# Mutating a minibinder against a Knr4/Smi1-like domain-containing protein

Target, a Knr4/Smi1-like domain-containing protein: MGVKSWLFYEELLDDTIITSVENNFGIVFPSDYKKCVEMYNGGYPNPNCFDMDNGEQGILNDLLSFIDSDLNIMMFYNFAEESSIDGLVPFARDPFGNLLCFDYRLNKTSPQVIFFDHEEAGEEAVIPVCSTFTELLDGLYSIK

Starting binder: SGRQERWTRTFFVTLAEDIKKALKNGDFDALAFAQNALRWFPQKLGFTVEQADRLFPQVAAEVRKLLAQGEEDPRILGRSLYRIFVAFIAR

The predicted pose of the binder on its target:
Amino acid sequence: MGVKSWLFYEELLDDTIITSVENNFGIVFPSDYKKCVEMYNGGYPNPNCFDMDNGEQGILNDLLSFIDSDLNIMMFYNFAEESSIDGLVPFARDPFGNLLCFDYRLNKTSPQVIFFDHEEAGEEAVIPVCSTFTELLDGLYSIK
Amino acid sequence: SGRQERWTRTFFVTLAEDIKKALKNGDFDALAFAQNALRWFPQKLGFTVEQADRLFPQVAAEVRKLLAQGEEDPRILGRSLYRIFVAFIAR
Repeated sequence: MGVKSWLFYEELLDDTIITSVENNFGIVFPSDYKKCVEMYNGGYPNPNCFDMDNGEQGILNDLLSFIDSDLNIMMFYNFAEESSIDGLVPFARDPFGNLLCFDYRLNKTSPQVIFFDHEEAGEEAVIPVCSTFTELLDGLYSIK
Repeated sequence: SGRQERWTRTFFVTLAEDIKKALKNGDFDALAFAQNALRWFPQKLGFTVEQADRLFPQVAAEVRKLLAQGEEDPRILGRSLYRIFVAFIAR
């Protein structure tokens, strides 16, 4: 019932990194997410399974790193932007190259969490998950 | 079939990256995480937990071997793991 531990994380020692990314993306990340990534940047949660609104299960592999030289949140943002769905900001990935995103299209101050299927196009690519980052983490469970 | 192949190839890139991180850190919990990911994937395709447990040592050994040879690119590692997987299911 909810995340118990994290692996492979790297604490963000420079607190201006998140603000720099926010300025680049033109958004403000949810406060609960920012508090989490300050300690657990790039971390792998355990347990890590979640349910989507369409009844499908997903796997949260890792939070996107703000400081990884290759596979960082800036790179994944550019990938999501190329999908022609503006207003989605990725924050995590699954093991299959899909993304969990904050959806700023309907509420710029309180974005919901969605699953982005990178093999689909348009609205078919977007599956609602939950209302907040905290709700996502509190809902994580182990595969039986 | 093309979507399933791309999906499967991507999975093995992710698995290779996870195994690489676990081996570099010497972290048993991290290896267990990677093994559980492999158990999850085969179940979705009708592959058993027993088969996943037989396959995991082979893919972990391949990552260890390639790292010892100086190869650390997850895409190259993942391609090698995918070939092991294909050979495994062909038997």

All structures and binding effects here are computed rather than measured, and could be mistaken.

## Candidate 1

Q: If asparagine goes into the binder in place of Ala22, is the complex more or less stable?

A: Less stable, by prediction. Ala22, in helix 1, only grazes target Phe8. The mutant cannot be placed reliably on the target; perhaps a larger, polar group fits poorly beside that ring. The starting binder remains the baseline.

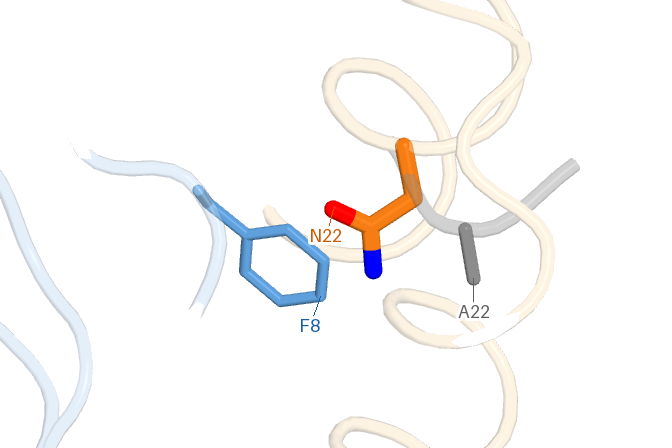
Asparagine (orange) in place of Ala22 (gray), with target Phe8 (blue). Throughout, dashed lines are the polar contacts of just the one model drawn; the text counts only contacts that most of the models share.

## Candidate 2

Q: Are methionine in place of Glu17 and tryptophan in place of Lys21 enhancing, neutral or detrimental?

A: Detrimental to predicted affinity, so both are dropped. In helix 1, Glu17 forms a salt bridge with target Arg93, while Lys21 lies against target Phe8 and hydrogen-bonds to Tyr44. No dependable model emerges, but the hydrophobic replacements probably sacrifice these polar links.

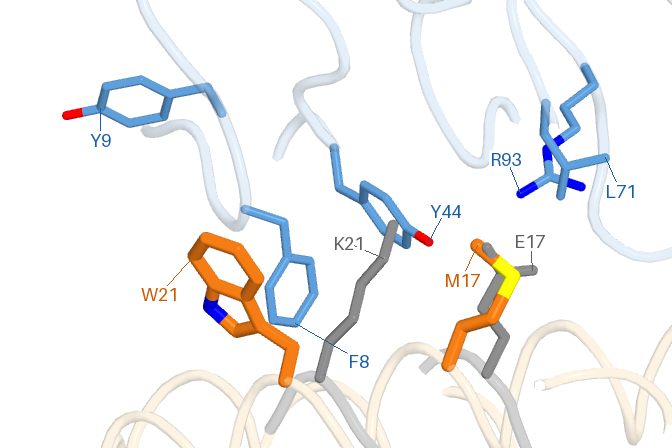
Methionine and tryptophan in place of Glu17 and Lys21, with target Phe8, Tyr44 and Arg93.

## Candidate 3

Q: Which direction does binding move with tyrosine in place of Arg3?

A: Downward in the prediction, so Arg3 stays. Early in helix 1, it forms salt bridges with target Asp117 and Glu120 and touches Glu119. The mutant's placement is uncertain, but neutral tyrosine cannot pair charges with this acidic loop.

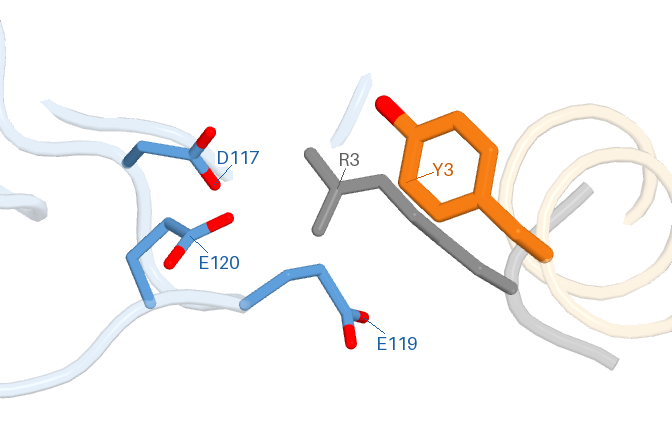
Tyrosine in place of Arg3, with target Asp117, Glu119 and Glu120.

## Candidate 4

Q: With lysine in place of Arg6 and leucine in place of Asp29, is binding tighter, looser or the same?

A: Looser, as computed, and neither is kept. Arg6 in helix 1 pairs with target Glu119, and Asp29 in helix 2 skims target Leu7. Lysine keeps the charge with less reach, but without a trustworthy structure or separate tests, the cause is unclear.

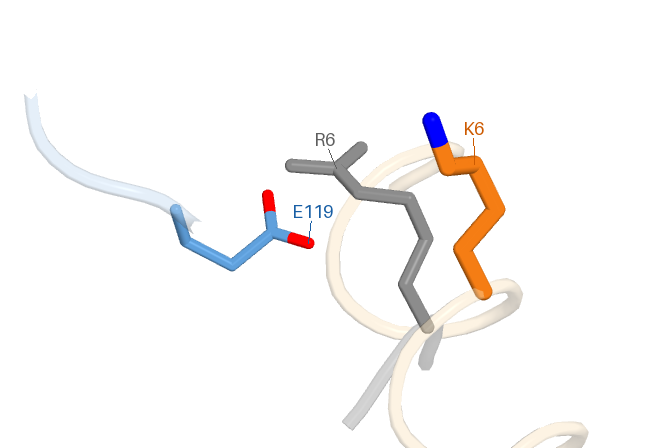
Lysine in place of Arg6, with target Glu119.

## Candidate 5

Q: Should I expect asparagine in place of Thr14 to boost binding?

A: No, expect a decline. Thr14, in helix 1, rests on target Pro95 and hydrogen-bonds to its backbone. The mutant finds no convincing position; its amide may be unable to replace both threonine's hydroxyl and its methyl. Thr14 stays.

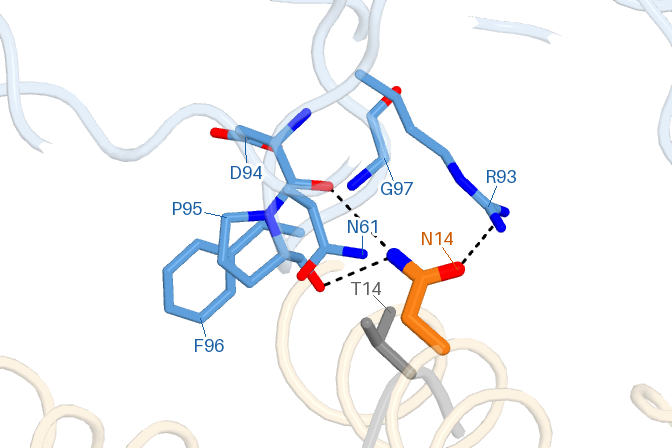
Asparagine in place of Thr14, with target Pro95 and its neighbors.

## Candidate 6

Q: With leucine in place of Ala30, is the complex more or less stable?

A: Far more stable, by prediction, making this the baseline. Ala30, in helix 2, contacts target Phe8; leucine reaches Tyr44 too, probably burying more aromatic surface. Elsewhere, binder Asp18 gains a hydrogen bond to target Asn61, binder Phe33 meets that same residue, and binder Asn25 settles against target Phe8.

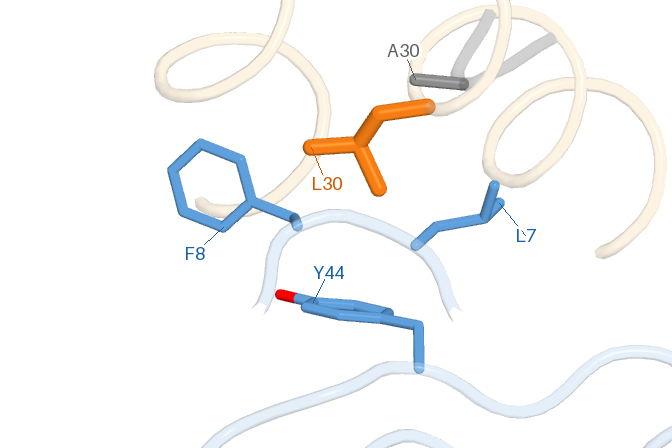
Leucine in place of Ala30, with target Leu7, Phe8 and Tyr44.

## Candidate 7

Q: Are valine in place of Trp7 and leucine in place of Asp27 enhancing, neutral or detrimental?

A: Strongly detrimental to predicted affinity; both are discarded. Valine in helix 1 still meets target Phe96, though it offers less surface than tryptophan. Loop position 27 loses its faint contact with target Phe8. Hydrogen bonds from binder Asp18 and Lys21 to target Asn61 and Tyr44, respectively, also disappear. Either mutation could be responsible.

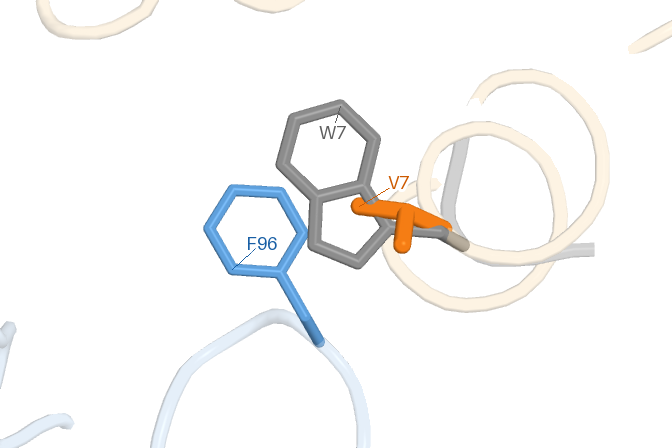
Valine in place of Trp7, with target Phe96.

## Candidate 8

Q: Which way does binding move with glutamine in place of Trp7 and phenylalanine in place of Leu30?

A: Downward, as modelled, so the baseline stands. Glutamine hardly reaches target Phe96, where tryptophan packs. Phenylalanine keeps leucine's partners and adds target Leu7, but binder Phe33 loses that contact. Reduced cover for Phe96 is a plausible cause, though it is not isolated.

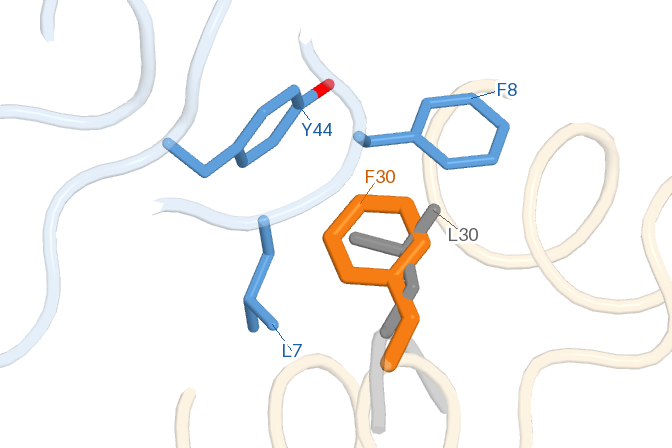
Phenylalanine in place of Leu30, with target Leu7, Phe8 and Tyr44.

## Candidate 9

Q: What is the verdict on asparagine in place of Ala37 and leucine in place of Phe41: tighter, looser or the same?

A: Much tighter in the prediction, and both helix 2 mutations join the baseline. Ala37 has no lasting target contact, whereas asparagine hydrogen-bonds to target Asn48 and Asn61 and touches Ile59. Leu41 retains the contact with target Phe96. Binder Asp29, Phe33 and Trp40 gain packing against target Leu7, Asn48 and Gly58, respectively. Amides pairing with amides may help, but the gain belongs to the mutations jointly.

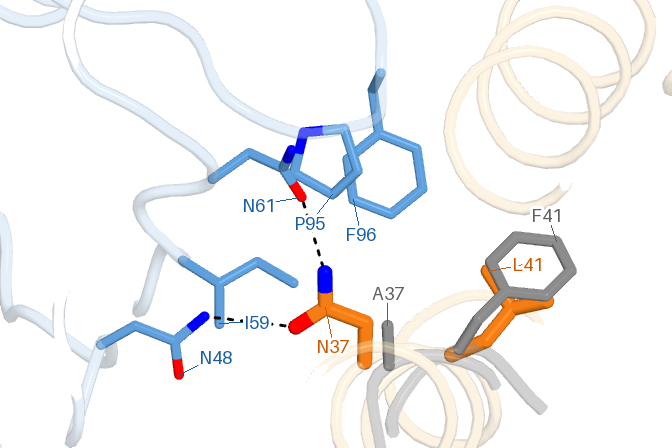
Asparagine and leucine in place of Ala37 and Phe41, with target Asn48, Ile59, Asn61 and Phe96.

## Candidate 10

Q: Should I expect a boost from methionine in place of both Pro42 and Leu77?

A: Yes, a boost is predicted, and both enter the baseline. Neither position, in helices 2 and 4 respectively, steadily touches the target before or after, so contacts do not explain it. Removing proline might steady helix 2.

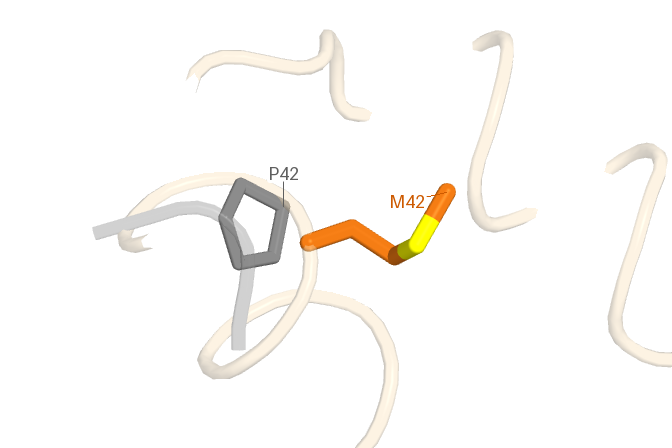
Methionine in place of Pro42, with no target residue close enough to show.

## Candidate 11

Q: With arginine in place of Lys44, is the complex more or less stable?

A: About equally stable, as computed, so Lys44 stays. Either positive side chain in helix 2 merely brushes target Gln57.

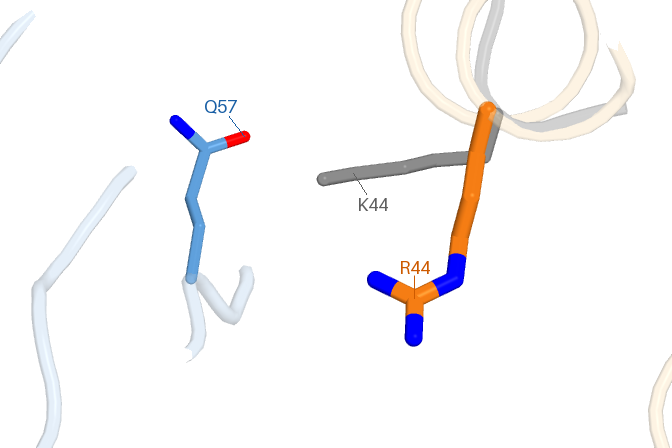
Arginine in place of Lys44, with target Gln57.

## Candidate 12

Q: Is phenylalanine in place of Thr10 enhancing, neutral or detrimental?

A: Neutral for predicted affinity, and it is not adopted. This helix 1 position keeps its contact with target Phe96 and adds Gly97. There seems to be room for a ring, but little reward.

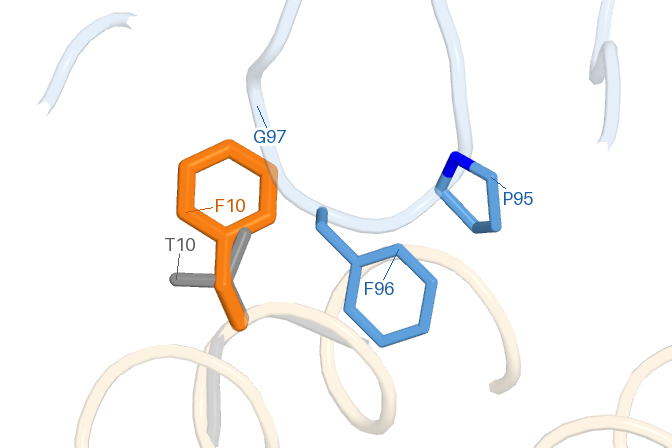
Phenylalanine in place of Thr10, with target Pro95, Phe96 and Gly97.

## Candidate 13

Q: Where does binding move with lysine in place of Arg3 and asparagine in place of Asp18?

A: Nowhere; the prediction stays flat and the baseline holds. Lysine preserves the salt bridges to target Asp117 and Glu120. Asn18, also in helix 1, preserves hydrogen bonds to target Tyr44 and Asn61, although binder Asn37 loses its bond to the latter. Similar chemistry apparently suffices.

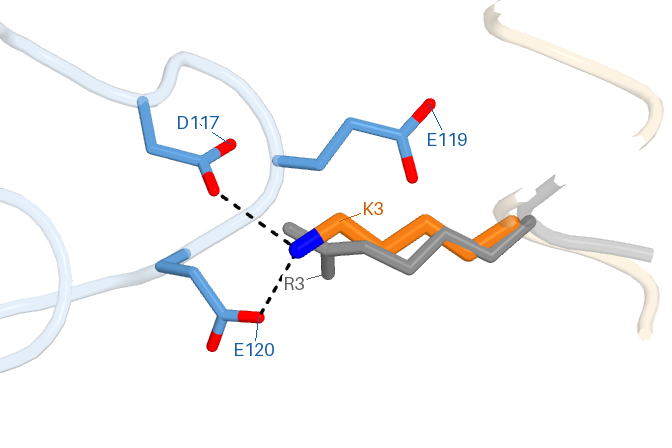
Lysine in place of Arg3, with target Asp117, Glu119 and Glu120.

## Candidate 14

Q: With tyrosine in place of Asp18 and glycine in place of Leu41, is binding tighter, looser or the same?

A: Far looser by prediction, with no reliable arrangement of the complex; neither is kept. Tyrosine may be too bulky to reproduce Asp18's hydrogen bonds to target Tyr44 and Asn61. Glycine removes the side chain touching target Phe96 and may weaken helix 2.

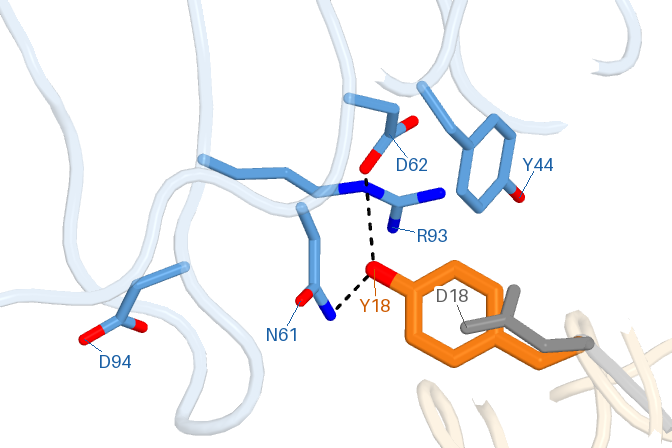
Tyrosine in place of Asp18, with target Tyr44, Asn61 and Arg93.

## Candidate 15

Q: Should I expect a boost from leucine in place of Phe11 and tyrosine in place of Asp18?

A: No, expect a steep decline, which leaves the baseline unchanged. Leu11, in helix 1, still contacts target Pro95 and Phe96. Tyr18 lies against target Phe8 and Tyr44 without aspartate's hydrogen bonds. Binder Thr14 loses target Pro95, and binder Glu17 loses target Arg93. New contacts from binder Trp7, Phe33 and Asn36 to target Glu119, Asn46 and Asn48, respectively, suggest a shifted binder. Tyr18 is the suspect shared with candidate 14, but is untested alone.

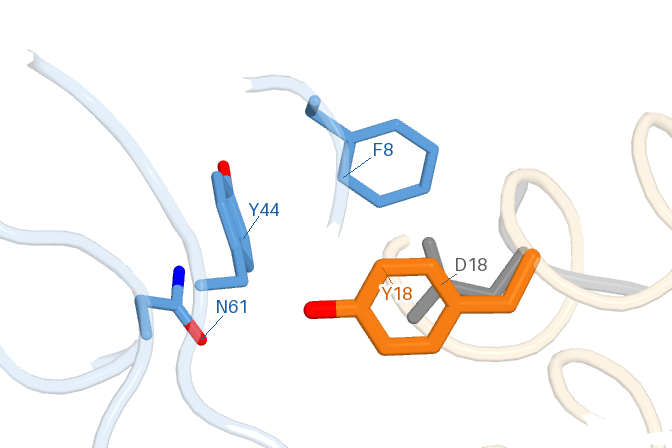
Tyrosine in place of Asp18, with the old binder overlaid on the new pose and target Phe8, Tyr44 and Asn61.

## Candidate 16

Q: With tyrosine in place of Val49, is the complex more or less stable?

A: About equally stable in the model, so Val49 stays. Valine, in helix 3, has no persistent target contact. Tyrosine reaches target Ile143 and Lys144, and binder Asn36 also meets Ile143. This chain end may be too mobile to reward packing.

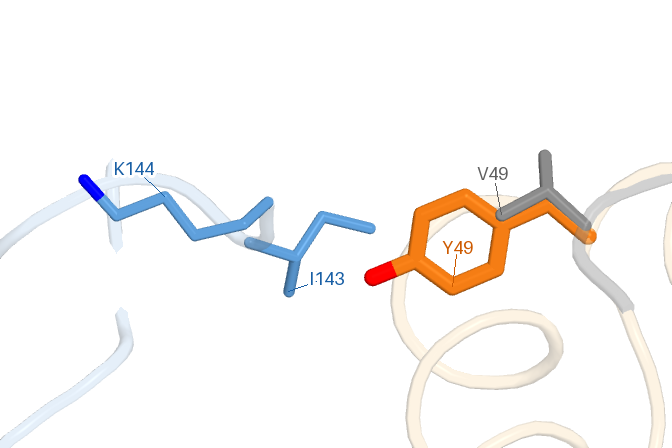
Tyrosine in place of Val49, with target Ile143 and Lys144.

## Candidate 17

Q: Are arginine in place of Lys44 and glutamate in place of Arg75 enhancing, neutral or detrimental?

A: Neutral, by prediction, and neither is retained. Position 44 still only grazes target Gln57, and position 75 in helix 4 makes no regular target contact with either charge.

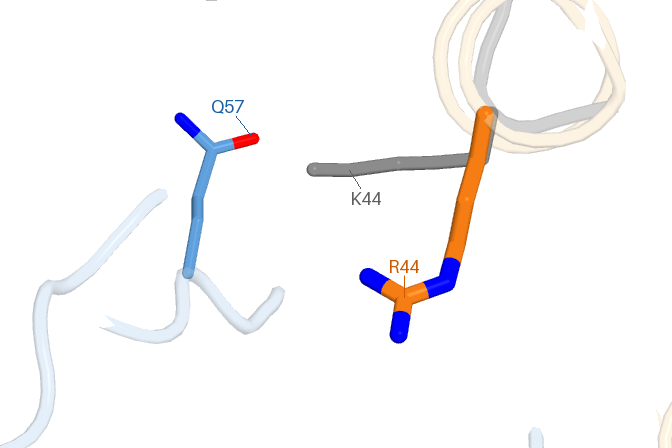
Arginine in place of Lys44, with target Gln57.

## What the predictions favor

Candidate 10 is the best overall, predicted to bind far better than the start. It carries Leu30, Asn37, Leu41, Met42 and Met77.

Final binder: SGRQERWTRTFFVTLAEDIKKALKNGDFDLLAFAQNNLRWLMQKLGFTVEQADRLFPQVAAEVRKLLAQGEEDPRIMGRSLYRIFVAFIAR

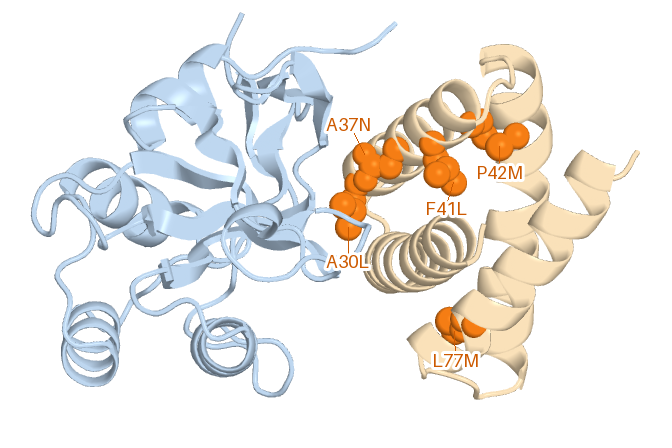
The final complex, with the target pale blue, the binder pale orange and side chains that differ from the start as orange spheres.

The predictions favor hydrophobic cover for two target patches. Binder Trp7, Thr10, Phe11 and Leu41 gather around target Phe96, while binder Leu30 and Phe33 cover the target's Leu7, Phe8 and Tyr44 patch. Leucine at position 30 gives the only gain traced to a single mutation. Binder Trp40 adds broad packing across target Gln57 to Ile59, Phe96 and Ile143.

They also favor compact hydrogen-bonding side chains at binder positions 14, 18 and 37, positive charges at 3 and 6 facing the target's acidic loop, and retention of binder Glu17 and Lys21 for target Arg93 and Tyr44. Methionines at 42 and 77 are favored together, despite lacking steady contacts.

In the binder, the predictions argue against tyrosine at 3 and asparagine at 14 or 22. Less certainly, because these come paired with other mutations, they discourage tyrosine at 18 and shrinking Trp7. Extra aromatic contacts from positions 10 and 49 bring no clear predicted benefit.